The target is a bacterial aminodeoxychorismate/anthranilate synthase component II.

Target sequence: MKKILVVDNFDSFTFNLVHLLREFEGISVLVRRNNVVEPREAEQADGVVLSPGPGLPKEAGRMPEIVRSFQGKIPFLGVCLGHQAIAEACGAKLKNLDQVMHGVESEIRILDSQDPLYRDVPEVITVGRYHSWVVDPDTLPSCLTVTAIDDSENIMSFRHNEDSLFGVQYHPESIMTPLGAGVLNSWLQSEVFSR

Starting nanobody, numbered sequentially: QVQLVESGGGLVQPGGSLRLSCAASGFTFSKYLMSWVRQAPGEGFEWVSSILATGKTYDGDSAKGRFTTSRDDAKNTLYLQMSNLQPEDTGVYYCATTPPGGGGNGYMSWGQGTQVTVSS

The two are predicted to dock like this:
Amino acid sequence: MKKILVVDNFDSFTFNLVHLLREFEGISVLVRRNNVVEPREAEQADGVVLSPGPGLPKEAGRMPEIVRSFQGKIPFLGVCLGHQAIAEACGAKLKNLDQVMHGVESEIRILDSQDPLYRDVPEVITVGRYHSWVVDPDTLPSCLTVTAIDDSENIMSFRHNEDSLFGVQYHPESIMTPLGAGVLNSWLQSEVFSR
Amino acid sequence: QVQLVESGGGLVQPGGSLRLSCAASGFTFSKYLMSWVRQAPGEGFEWVSSILATGKTYDGDSAKGRFTTSRDDAKNTLYLQMSNLQPEDTGVYYCATTPPGGGGNGYMSWGQGTQVTVSS
């Protein structure tokens, strides 16, 4: 039984993310809001999922502390706000989009079909997006590898080259991301959770 | 300010129909995905449906075959036509959207909800 801590950043649809995670075989989910989560809860988990949420990572309670304290120690998957938090923890900066994504479908291109997230998905997939910010590609540190992009070459996912840190800017839990459950399951079933 | 106001709830008998409305203001409604979400007494939230700016709809399992989601962009109004209602559909129905946010990241605005009660 893999124990996954979801750090809930007060996203209205975190219940969809938690629901999807709980449907996978061998997965136990603990949910904690970012204002009450304790570092020991992350320490005792087999992996951490950082939910979407309002604002910027610095406004998300104790989420940044959890990332800083446990990166390199346990697997992380950051979704939207969580993706941005992981990128910032690794030294990247965020930039505001010229056009805000207001719950839109877009196509993304998978750059590495062997990535733990993407082993069973096509090269181009449709994803749901709900964000005002992206990781600024000009600030991306060399320790992060981009694994998906949109048509404007905005970063849509990345992995850390050494630590088990993964981020997706899009919403795998959204109905607009039909292959999103598959992406989450690929991560959960990957070697990231074993030696 | 983003405002979402639901209406059209009420008491109906099993098998009955209701049409819910959500009046939206404070943003360019026609550019936004809109969703219906419900909460039964003592339970968590359940996603009911979403409709894209393009008019394409996505229905949750509880809505398929019984509920139709639509929007009227000229009136800034989201609709949920519910038919063949059953007691399990009792709850508060909310409309929700991701409002325009210069600095915001994926947050949702919700209305106050409208009560739907299905009872004989």

All structures and binding effects described here are computed, not measured.

The first variant introduces p.Thr98Tyr and p.Met108Trp into CDR3, where Thr98 rests on target Tyr130 and Met108 on target Ser12 and Phe13. A large gain is predicted, and it becomes the parent. In a shifted pose, Tyr98 lies against target His102 and Tyr130 and hydrogen-bonds to the latter's backbone, while Trp108 adds Tyr130 to methionine's contacts. Larger rings probably suit this aromatic surface, though their contributions cannot be separated.

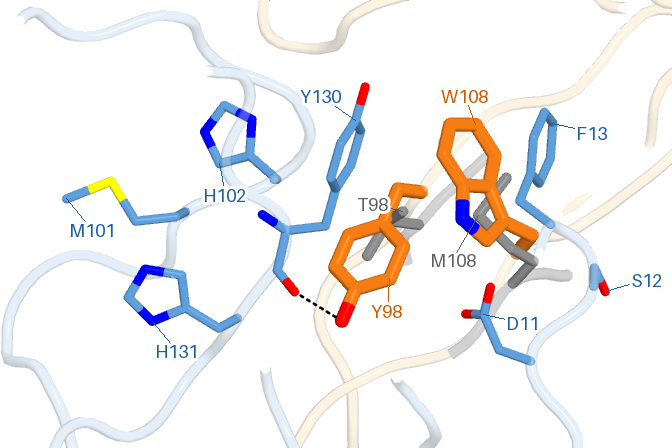
Mutations p.Thr98Tyr and p.Met108Trp near target Phe13, His102 and Tyr130, with old side chains gray, new ones orange and target residues blue. Only one of the repeated predictions is pictured each time, with dashes for its possible hydrogen bonds; the text goes by what most predictions agree on, which may be fewer bonds.

The next variant pairs p.Tyr98Phe and p.Trp108Gly at those aromatic positions with p.Lys31Asp and p.Leu33Ala in CDR1. Lys31 bonds through its backbone to target His102, and Leu33 touches target Gly103 and Met176. The predicted loss is large. The pose moves, Phe98 lacks tyrosine's hydrogen bond, Ala33 misses Met176 and Gly108 makes no lasting contact, suggesting that too much packing is removed.

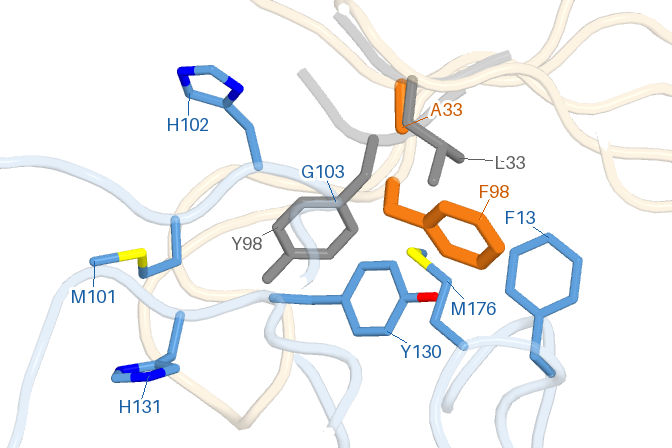
Mutations p.Tyr98Phe and p.Leu33Ala beside target His102, Tyr130 and Met176.

In CDR3, p.Gly102Arg replaces a residue without steady contact, and p.Asn105Glu one that hydrogen-bonds to target Gly55, Gln84, Ser132 and Trp133. Together they bring a large predicted loss. Arg102 finds no partner, and the binder's Glu105 gives up those bonds and sits near target Glu59, where like charges may repel.

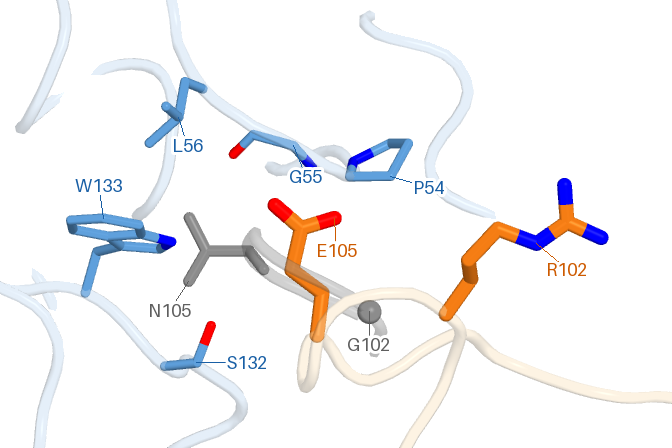
Mutations p.Asn105Glu and p.Gly102Arg near target Gly55, Ser132 and Trp133, with the parent laid onto the new pose.

Combining p.Asn105Glu with p.Tyr98Gly alters both that hydrogen-bond network and the ring on target His102 and Tyr130. A large loss is again predicted. No reliable pose emerges, perhaps because two anchors change at once.

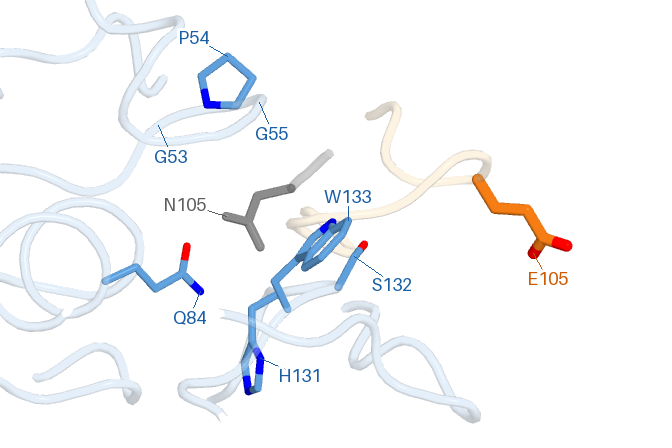
Mutation p.Asn105Glu near target Gln84 and Ser132, with the variant laid onto the parent's pose.

Another variant joins p.Tyr98Gly and p.Asn105Glu to p.Lys31Asp and p.Trp108Gly, also changing residues that meet target His102 and Phe13. It too shows a large predicted loss. The nanobody cannot be placed with confidence, plausibly because both rings on target Tyr130 are gone.

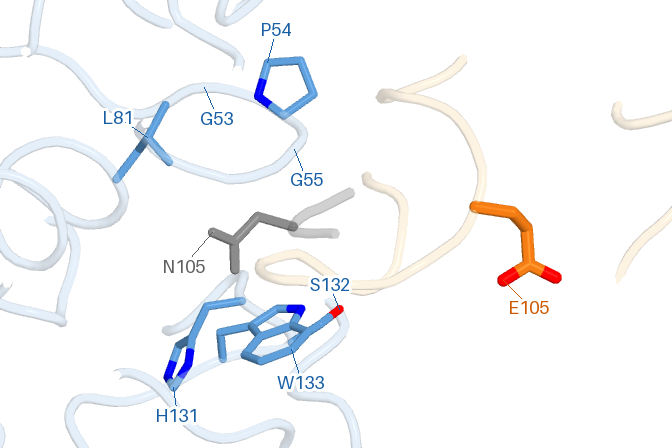
Mutation p.Asn105Glu near target Gly55 and Trp133, with the variant superposed on the parent's pose.

Mutations p.Leu33Tyr and p.Tyr58Gly affect two residues touching target Met176; Tyr58, in CDR2, also covers target Ile175 and hydrogen-bonds to target Glu105. The result is a large predicted loss. With the pose uncertain, crowding at position 33 and lost packing at 58 are only possible explanations.

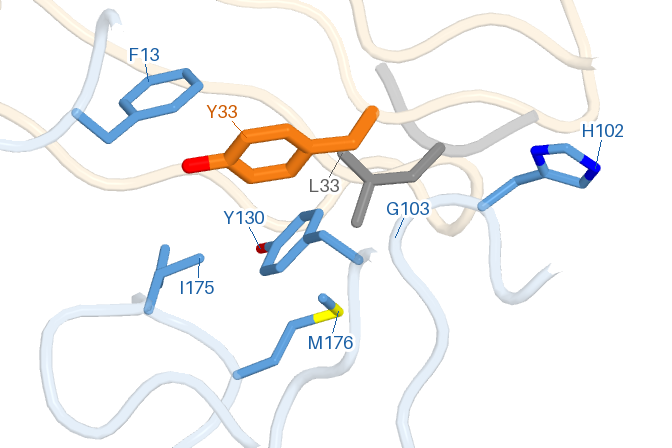
Mutation p.Leu33Tyr near target Gly103, Tyr130 and Met176.

Within CDR2, p.Leu52Ile reshapes a side chain lying on target Glu105 and Met176, while p.Asp59Arg replaces one that grazes target Ile175. A loss is predicted. Ile52 only brushes the target, Arg59 has no steady contact, and binder Lys56 and Tyr58 stop packing against target Glu105. Isoleucine's earlier branching may fit less well.

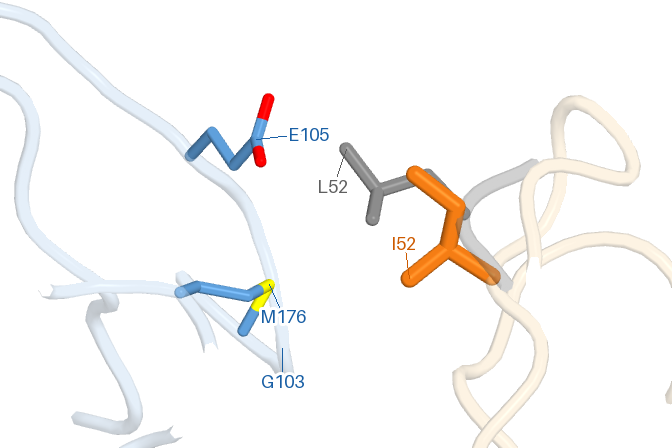
Mutation p.Leu52Ile beside target Gly103, Glu105 and Met176.

The parent next receives p.Lys31Asp, p.Leu33Met, p.Pro99Val and p.Gly102Arg. Lys31 bonds to target His102 and Leu33 touches target Gly103 and Met176, whereas Pro99 and Gly102 lack steady contacts. The predicted gain is large, and all four mutations are carried forward. Met33 reaches target Tyr130, and the unchanged binder Pro100 now settles on target Val100 and His102. Asp31 and Arg102 make only glancing contact, and Val99 nothing lasting. Methionine's flexible reach and a reseated CDR3 may both help.

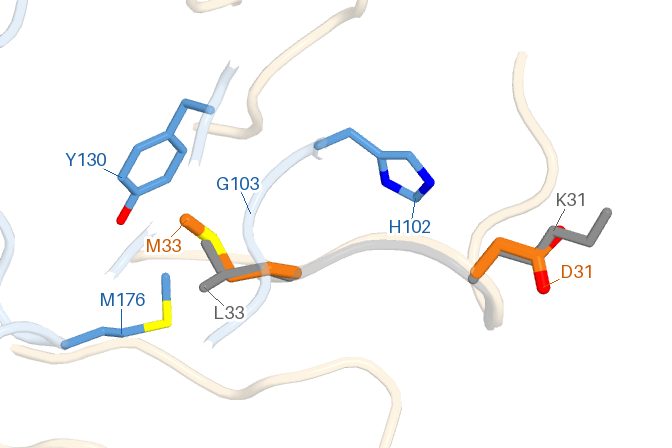
Mutations p.Leu33Met and p.Lys31Asp near target His102, Gly103 and Tyr130.

In this new parent, p.Tyr58Ser shortens the residue spanning target Glu105, Ile175 and Met176, and p.Ala96Gly removes a methyl group from against target Phe13. The pair gives a large predicted loss. Ser58 retains only Ile175 and Gly96 loses its contact, so both side chains are probably too small.

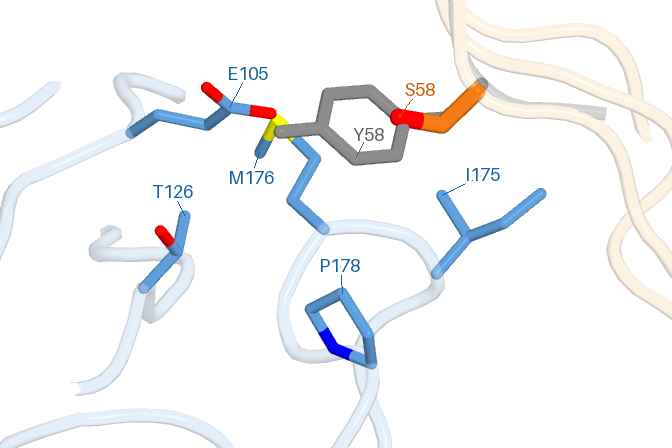
Mutation p.Tyr58Ser near target Glu105, Ile175 and Met176.

A further variant carries p.Asp31Ser, p.Tyr58Arg, p.Tyr98Leu and p.Asn105Val. Asp31 merely skims target His102, but the other three hydrogen-bond to target Glu105, Tyr130 and Gln84, respectively. A large predicted loss follows. No dependable pose is found; leucine and valine cannot form side-chain hydrogen bonds, which may contribute.

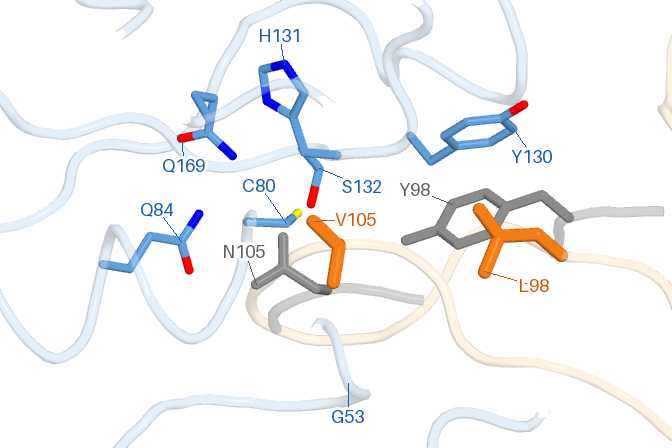
Mutations p.Asn105Val and p.Tyr98Leu near target Gln84, Tyr130 and Ser132.

Mutation p.Tyr58Arg, facing target Glu105, is then combined with p.Asp31Asn, p.Pro100Arg and p.Gly101Lys. Asp31 and Pro100 lie by target His102, and Gly101 bonds through its backbone to target Ser132. The variant shows a predicted loss. Arg58 forms a salt bridge with target Glu105 and keeps its packing, and Asn31 changes little. However, Arg100 loses His102 and Lys101 loses the Ser132 bond, so the cost may lie in CDR3.

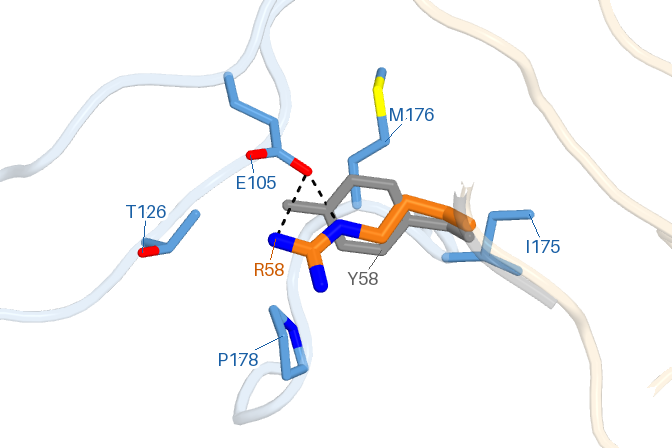
Mutation p.Tyr58Arg beside target Glu105, Ile175 and Met176.

The set p.Leu52Ser, p.Tyr98Gly, p.Asn105Leu and p.Trp108Asp replaces residues contacting target Met176, Tyr130, Gln84 and Phe13, respectively. Here the predicted loss is large. The pose is unresolved, as might follow from disrupting both nonpolar packing and polar bonds.

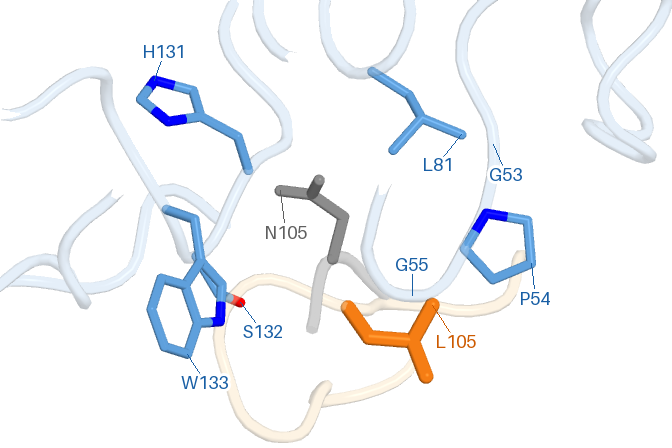
Mutation p.Asn105Leu near target Gly55 and Ser132, with the variant laid onto the parent's pose.

Mutations p.Tyr32Arg and p.Tyr98Val exchange two rings resting on target His102, while p.Arg102Met and p.Tyr107Ala alter light contacts with target Trp133 and Pro54. They produce a large predicted loss. Arg32 adds a hydrogen bond to His102, but Val98 keeps only its packing on target Tyr130, a likely cost. Met102 and Ala107 remain peripheral.

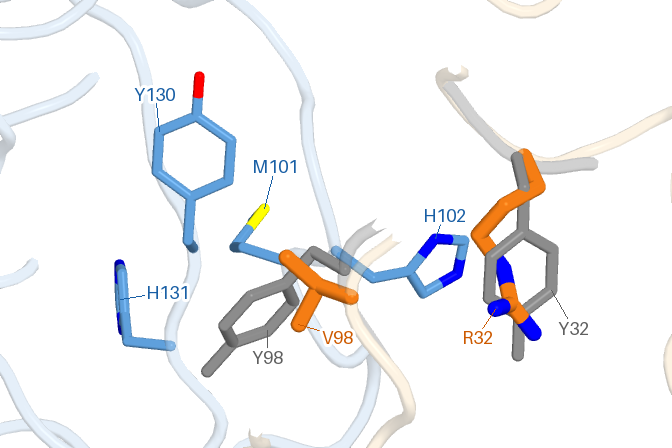
Mutations p.Tyr98Val and p.Tyr32Arg near target His102 and Tyr130.

With p.Ser50Pro and p.Tyr98Pro, prolines replace a CDR2 serine grazing target Ile175 and the tyrosine bonded to target Tyr130. The prediction is a large loss. Pro50 packs against Ile175, and Pro98 still meets target His102 and Tyr130, but without the hydrogen bond. Binder Val37, Trp47 and Ala96 also shed contacts, perhaps through backbone distortion.

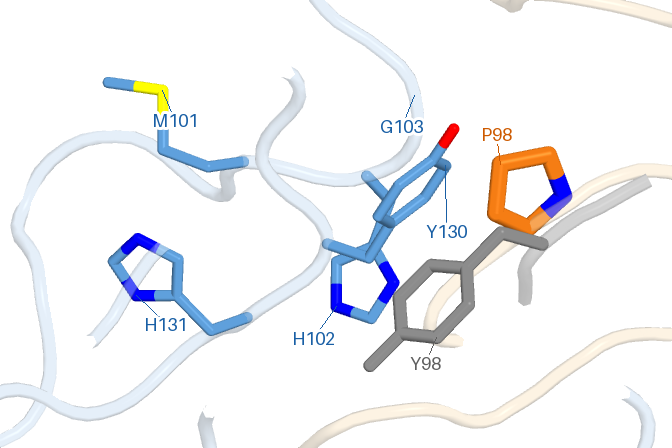
Mutation p.Tyr98Pro beside target His102 and Tyr130.

The pair p.Tyr98Glu and p.Asn105Thr changes the ring on target His102 and Tyr130 and the amide bonded to target Gln84 and Ser132. A large loss is predicted. Glu98 retains only Tyr130 packing, while Thr105 trades asparagine's network for a bond to target Gly53 and contact with target Cys80, apparently a poor exchange.

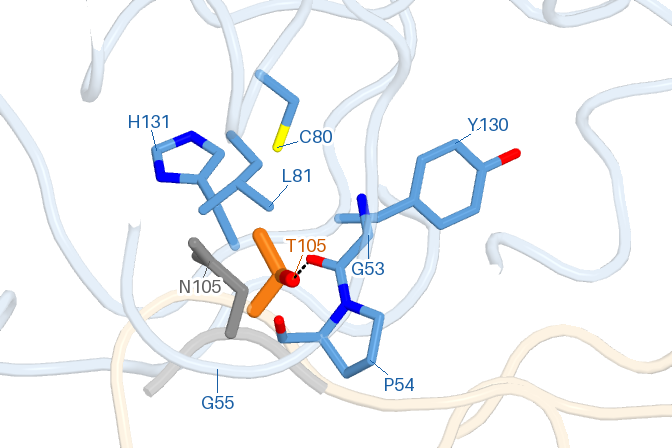
Mutation p.Asn105Thr near target Gly53 and Cys80.

Mutations p.Gly101Ser and p.Asn105Glu alter two CDR3 residues bonded to target Ser132, with Asn105 also engaging target Pro54, Gly55 and Gln84. A gain is predicted, and both are kept. Ser101 preserves the backbone bond. Binder Glu105 holds all four partners, adds a bond to the backbone of target Trp133, and packs against target Gln84, His131 and Trp133. Since glutamate here earlier accompanied losses, its fit probably depends on the surrounding residues, with backbone amides perhaps accommodating its charge.

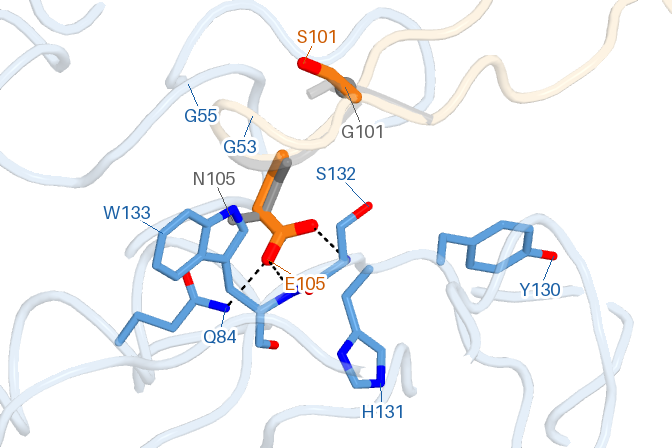
Mutations p.Asn105Glu and p.Gly101Ser near target Gln84, Ser132 and Trp133.

This variant is the best overall, with a confidently modelled interface and a large predicted gain over the start. It carries p.Lys31Asp, p.Leu33Met, p.Thr98Tyr, p.Pro99Val, p.Gly101Ser, p.Gly102Arg, p.Asn105Glu and p.Met108Trp.

Final sequence: QVQLVESGGGLVQPGGSLRLSCAASGFTFSDYMMSWVRQAPGEGFEWVSSILATGKTYDGDSAKGRFTTSRDDAKNTLYLQMSNLQPEDTGVYYCATYVPSRGGEGYWSWGQGTQVTVSS

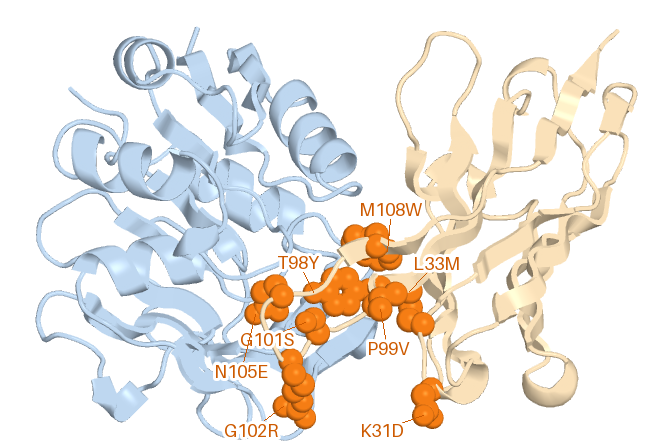
The final complex, with the target pale blue, the binder pale orange and side chains differing from the start as orange spheres.

The predictions favor aromatic cover for target Phe13, His102 and Tyr130, supplied by tyrosine at binder position 98 and tryptophan at 108, with flexible Met33 and compact Pro100 nearby. Framework Val37, Phe45, Trp47 and Trp110, never varied, cover target Phe13 and Phe15. Around target Glu105, Ile175 and Met176, the preference is for Leu52 and a large hydrogen-bonding residue at 58, ideally tyrosine. Binder position 105 suits a polar side chain that reaches target Gln84 and the Ser132 backbone: asparagine or, with Ser101 in the final loop, glutamate. Although no mutation was tested alone, the predictions argue against replacing Tyr98, shrinking positions 58 or 108, putting long basic residues at 100 and 101, or leaving an acid near target Glu59.